Interviewer: An aspartate sits among hydrophobic side chains on one sheet of our target, a 4'-phosphopantetheinyl transferase domain-containing protein from Thermodesulfobacteriota.

The target sequence is MMADGIHPRCPILGGRDTAFCSVSHDRRYVIAVAGNEEIGVDVEMVSDRVLKARHCYMKEEEMTLTETSPLGLVQASTRVWSIKEGVAKATDRPLAESWKRVKVNDIGQNRSRLAVEGTRYVAFHDTVDDHIFTMVKRES

The starting 77-residue minibinder is MRKKLSSDPIKNAHVLMFPKKEGMTEEEIDETVERFFKKIENGEAEYEVISESEDKIKLRLFGDDDEYVIHKNFKLN

What kind of evidence do we have?

Designer: Every structure and verdict comes from computation, with no affinity measured. Each mutant is compared with the baseline, the best design so far.

Interviewer: The binder's loop residue Phe74 rests on target Phe124, His125, Asp126 and Met135. Does Phe74 to Ile make binding less effective?

Designer: No, it is predicted to be about equally effective, so Phe74 stays. Isoleucine keeps only Phe124, though new contacts from binder Val15 and Glu34 may compensate.

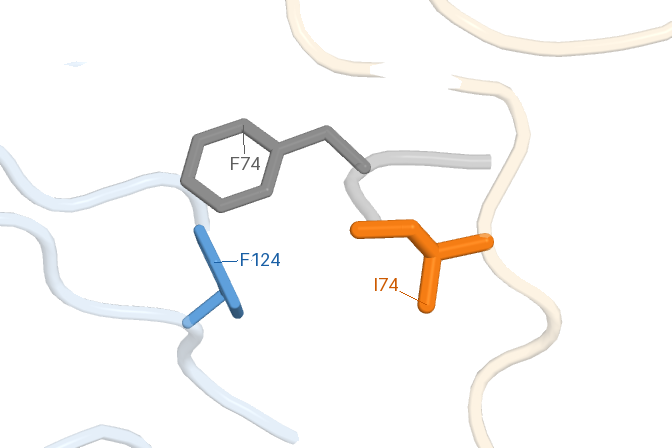
Phe74 to Ile beside target Phe124, with the old side chain gray, the new one orange and target residues blue. Only one of the repeated predictions is pictured each time, with dashes for its possible hydrogen bonds; the description keeps to bonds found in a majority of the models.

Interviewer: Binder Lys20, in a loop, touches target Arg28, Tyr29 and Val30 and hydrogen-bonds to the backbones of Asp26 and Arg28. Does Lys20 to Val gain or lose affinity?

Designer: It gains predicted affinity and becomes the baseline. Valine keeps the Arg28 backbone bond and lies against Arg27, Arg28 and Tyr29. Removing a positive charge beside two arginines plausibly helps.

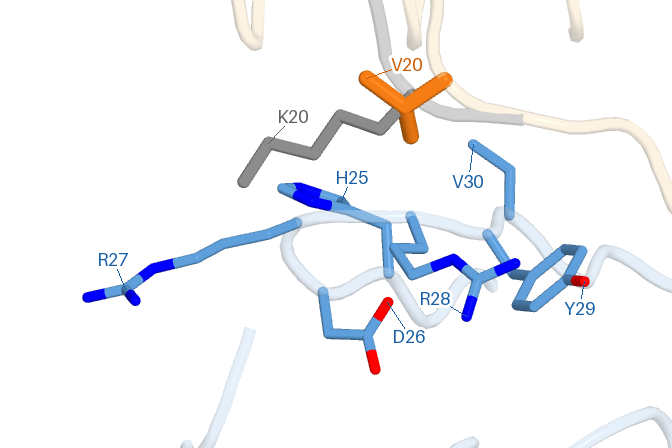
Lys20 to Val beside target Arg27, Arg28 and Tyr29.

Interviewer: Binder His71, on the fourth strand, hydrogen-bonds to target Asp126, while Asn73 grazes Phe124. How would you describe the impact of His71 to Tyr with Asn73 to Ile?

Designer: Strongly positive in the prediction, and both carry forward. Tyrosine keeps a bond to Asp126 while reaching Ile31 and Met135, and isoleucine settles on Phe124. Both seem suited to this greasy patch, but their contributions aren't separated.

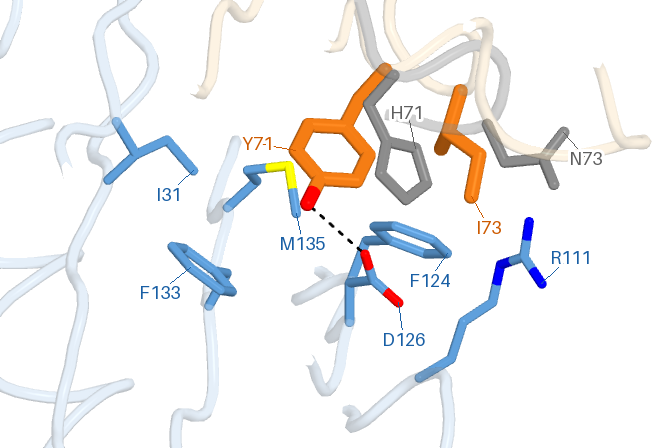
His71 to Tyr and Asn73 to Ile near target Ile31, Phe124, Asp126 and Met135.

Interviewer: Binder Phe18, on the first strand, pairs with and leans on target Val30. Glu41, on the helix, touches Leu13. Phe18 to Leu with Glu41 to Trp: gain, loss or wash?

Designer: A predicted loss, so neither stays. Leucine keeps both Val30 interactions, and tryptophan trades Leu13 for Ala34. Those contacts don't identify the cause.

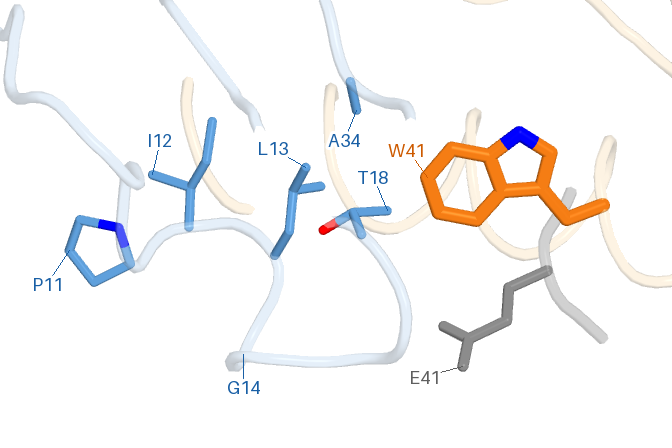
Glu41 to Trp near target Leu13 and Ala34.

Interviewer: Binder Lys56, on the third strand, forms a salt bridge with target Asp126. With Lys56 to Met, should we expect improvement?

Designer: No, expect a steep decline. Methionine still touches Asp126 but cannot pair with its charge, and binder Tyr71 loses its bond there too. The lysine probably holds that arrangement together, and it stays.

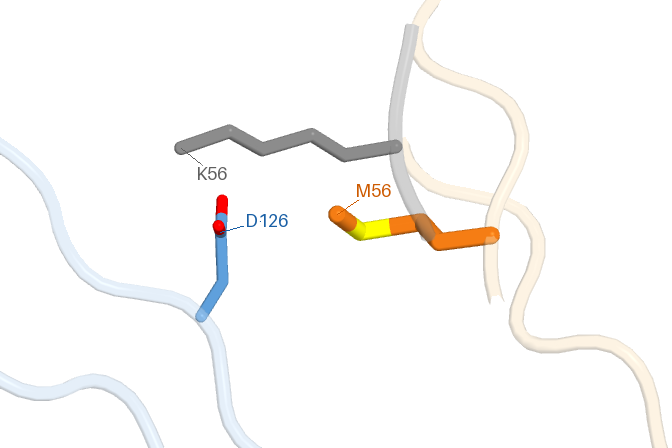
Lys56 to Met beside target Asp126.

Interviewer: Back to binder Glu41, against target Leu13. Does Glu41 to Trp alone tend to improve or spoil binding?

Designer: It seems to do neither in the model, and isn't kept. Tryptophan touches Leu13 and Arg16 without benefit. That points to Phe18 to Leu, alone or in combination, as the earlier problem.

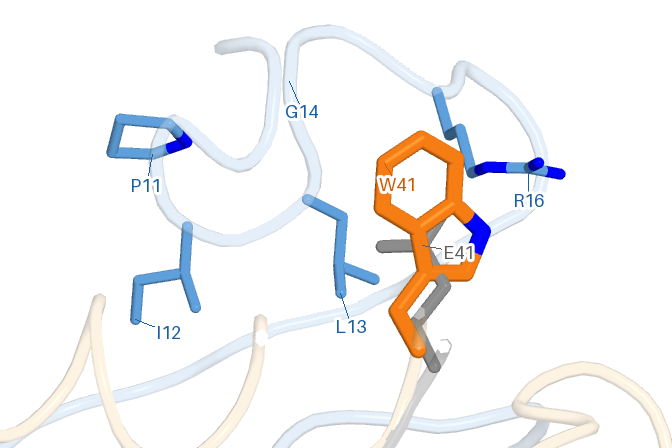
Glu41 to Trp beside target Leu13 and Arg16.

Interviewer: In this baseline, binder Phe74 lies against target Lys137. Does Phe74 to Ile now weaken binding?

Designer: No, predicted binding is much the same, and the baseline stands. Isoleucine only brushes Glu37, suggesting the ring's contact contributes little.

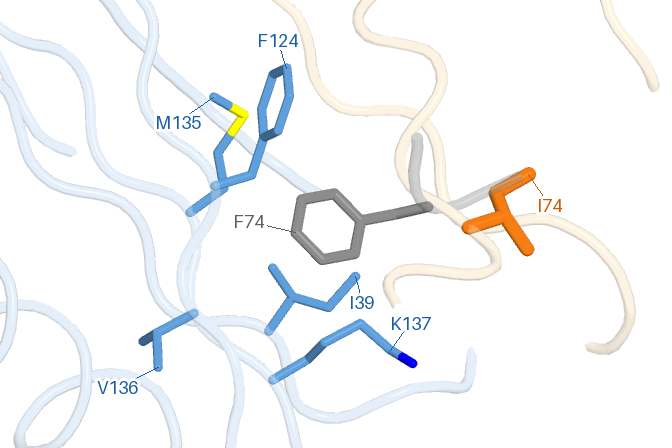
Phe74 to Ile near target Ile39 and Lys137.

Interviewer: Binder His14 pairs its backbone with target Ala34, as Phe18 does with Val30. Does His14 to Val with Phe18 to Met gain or lose affinity?

Designer: Neither; predicted affinity holds, and we keep the baseline. Both backbone pairings survive, and methionine still covers Val30. Such bonds use main-chain atoms, which may explain the tolerance.

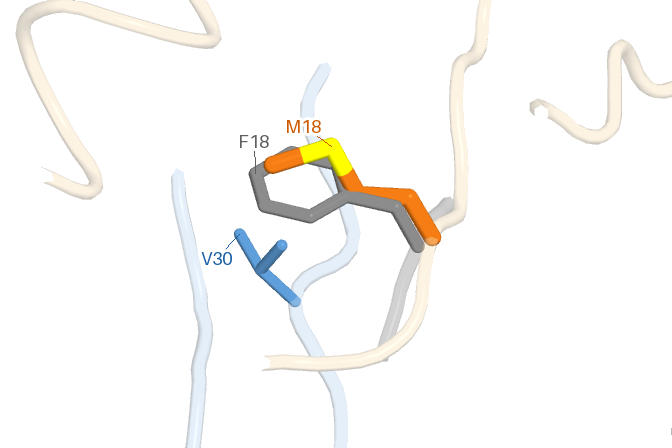
Phe18 to Met beside target Val30.

Interviewer: Binder Met17, on the same strand, nestles against target Tyr29 and Phe133. What is the impact of Met17 to Asn?

Designer: Sharply negative, by prediction, so methionine stays. Asparagine still meets Phe133 and bonds to Val30's backbone, but Tyr29 is lost and the binder shifts. A short polar amide probably suits these aromatic neighbors poorly.

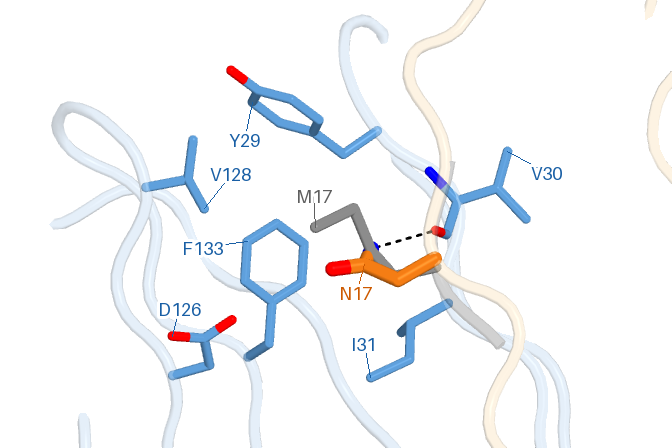
Met17 to Asn near target Tyr29, Val30 and Phe133.

Interviewer: Binder Pro9 skims target Gly35 and Asn36 from a loop, and Phe74 touches Lys137. Pro9 to Glu with Phe74 to Leu: gain, loss or wash?

Designer: A large computed loss, and both are dropped. Glutamate finds no stable partner, while leucine moves onto Phe124 and Met135. Binder Met17 loses Tyr29 and Tyr71 loses Ile31, so the disturbance seems to spread. Neither change can be singled out.

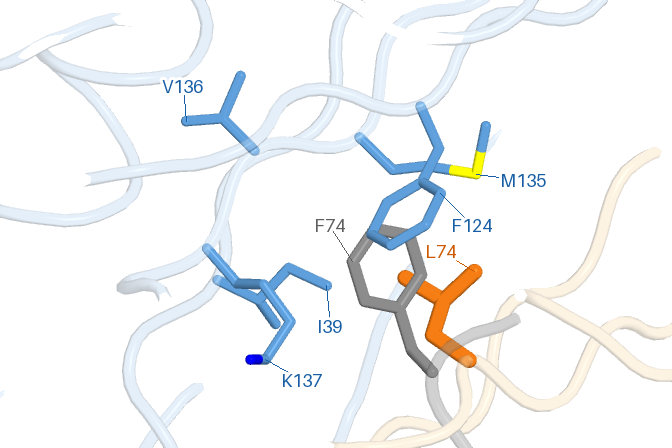
Phe74 to Leu near target Phe124, Met135 and Lys137.

Interviewer: Binder Ile10, also in a loop, contacts target Arg16 and Asn36. Should we expect Ile10 to Gly to improve the binder?

Designer: Yes, improvement is expected, and this becomes the baseline. Glycine makes no lasting target contact, so the contacts don't explain it. Perhaps the loop benefits from flexibility.

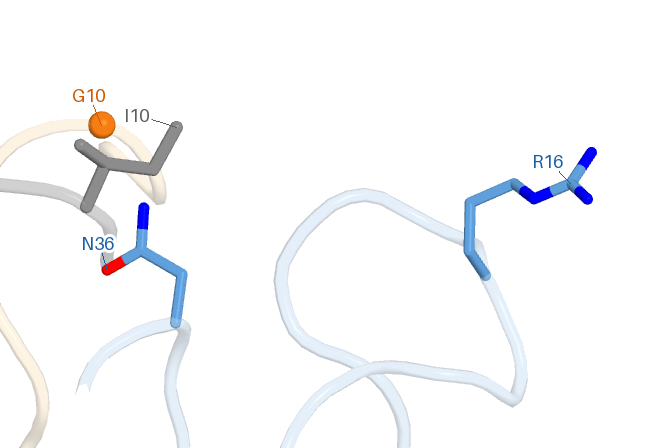
Ile10 to Gly near target Arg16 and Asn36.

Interviewer: From the helix, binder Phe37 covers target Ala32, Val33 and Ala34. Does Phe37 to Val tend to improve or spoil binding?

Designer: It tends to spoil predicted binding, so Phe37 stays. Valine reaches only Ala34, and the binder shifts. The target's small alanines likely leave room that takes a large side chain to fill.

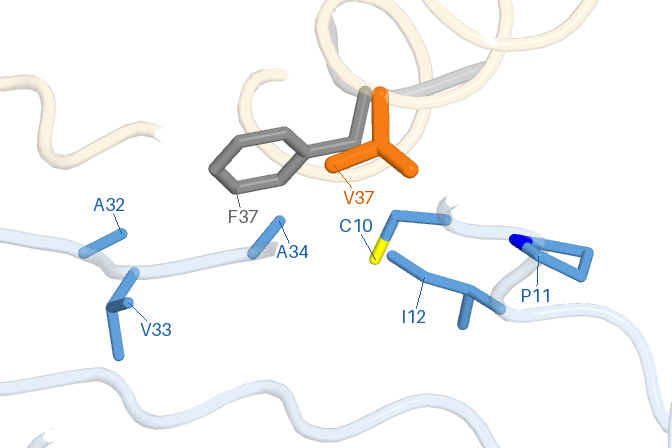
Phe37 to Val beside target Ala32, Val33 and Ala34.

Interviewer: Binder Leu16 pairs its backbone with target Ala32, and Lys56 bridges to Asp126. Does Leu16 to Ala with Lys56 to Asn make binding less effective?

Designer: Yes, less effective in the prediction, so neither is kept. Alanine preserves the pairing, but asparagine leaves Asp126. The missing salt bridge fits the methionine result, although Ala16 may contribute.

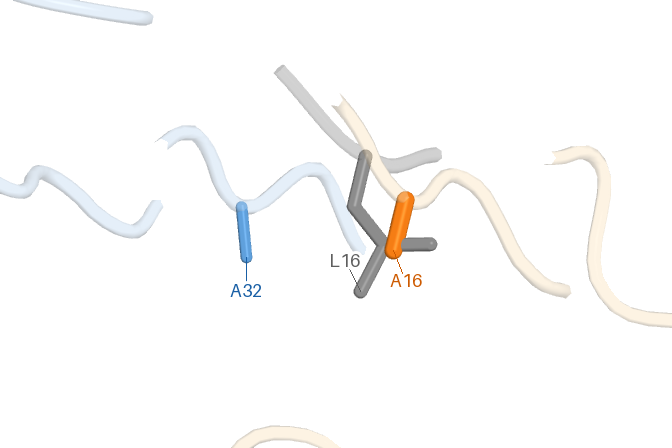
Leu16 to Ala beside target Ala32.

Interviewer: Binder Phe74 now touches target Glu37, Ile39 and Lys137. Does Phe74 to Asn gain or lose affinity?

Designer: Neither; predicted affinity is about level, and the baseline holds. Asparagine keeps no steady contact, again suggesting that the ring is dispensable.

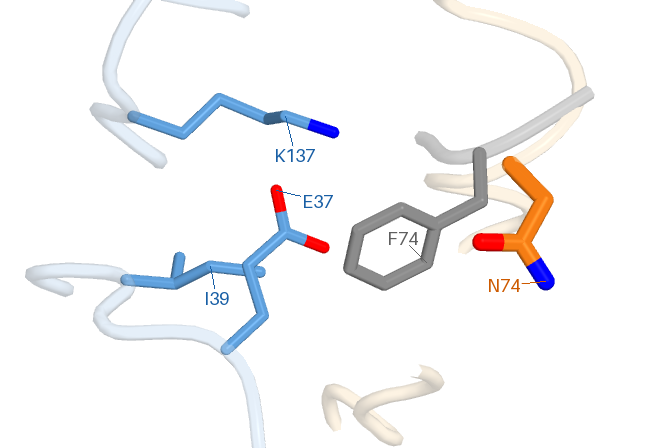
Phe74 to Asn near target Glu37, Ile39 and Lys137.

Interviewer: Near the binder's end, Leu76 only just reaches target Arg111. What is the impact of Leu76 to Tyr?

Designer: Negligible, the model suggests, so leucine remains. Tyrosine lies more fully against Arg111, but that contact is perhaps too peripheral to matter.

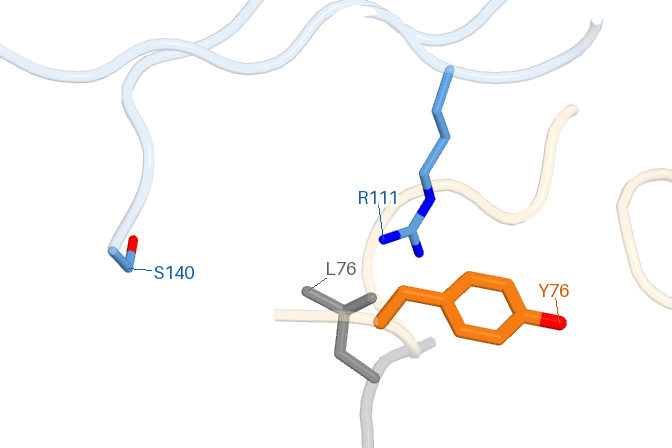
Leu76 to Tyr near target Arg111 and Ser140.

Interviewer: Binder Tyr71 touches target Ile31 and Met135 and hydrogen-bonds to Asp126. Tyr71 to Leu: gain, loss or wash?

Designer: A heavy predicted loss, so tyrosine stays. Leucine has no settled target contact, and binder Ile73 comes off Phe124. Hydrophobicity alone seems insufficient without tyrosine's reach and hydroxyl.

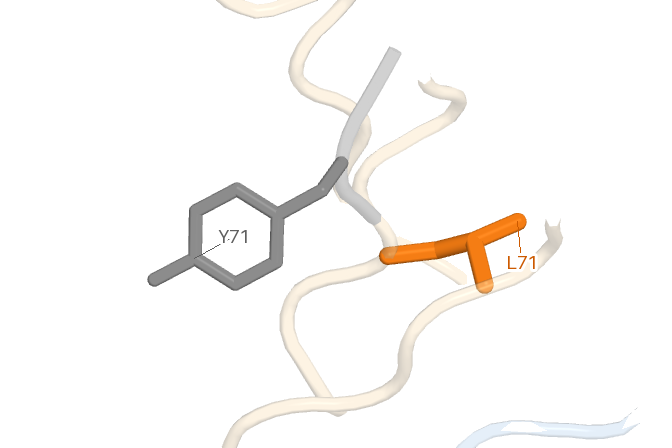
Tyr71 to Leu, with no target residue close enough to be drawn.

Interviewer: Binder Pro9 grazes target Asn36, and Glu26, on the helix, touches His25. With Pro9 to Glu and Glu26 to Asp, should we expect improvement?

Designer: No, expect no meaningful difference; neither is adopted. Glu9 has no steady partner, and the shorter Asp26 still reaches His25. This casts some suspicion on Leu74 in the earlier pair, though the baseline was different.

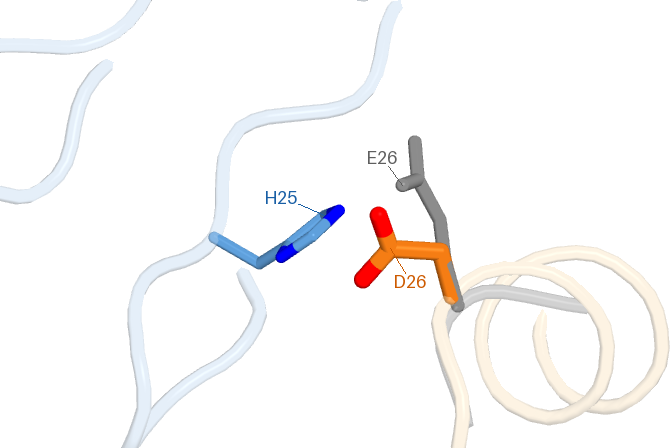
Glu26 to Asp beside target His25.

Interviewer: Which design comes out best overall?

Designer: The one combining Ile10 to Gly, Lys20 to Val, His71 to Tyr and Asn73 to Ile. It is predicted to bind far better than the start, with a confidently modelled interface.

Its sequence is MRKKLSSDPGKNAHVLMFPVKEGMTEEEIDETVERFFKKIENGEAEYEVISESEDKIKLRLFGDDDEYVIYKIFKLN

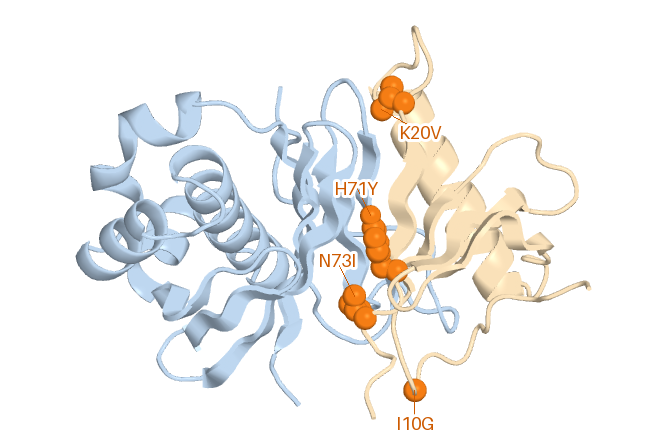
The whole final complex, with the target pale blue, the binder pale orange and side chains that differ from the start as orange spheres.

Interviewer: So what does this target want from a binder?

Designer: The predictions favor a strand that extends the target's sheet, with binder positions 14, 16, 18 and 20 bonding to the backbones of Ala34, Ala32, Val30 and Arg28. Along it they favor hydrophobic Met17 against target Phe133, and a small uncharged Val20 beside the arginines. The helix does best with bulky Phe37 over the target's alanines.

At target Asp126, they favor a positive Lys56 together with Tyr71, which bonds to the acid while covering Ile31 and Met135. Ile73 adds hydrophobic contact with Phe124, though its separate value is untested, and glycine is preferred to isoleucine at position 10.

They argue against removing the charge at 56, putting a short polar residue at 17, or shrinking 37 or 71. Leucine at 18 or 74 deserves caution, though each appears only in a pair. Extra bulk at 41 or 76 brings no predicted benefit.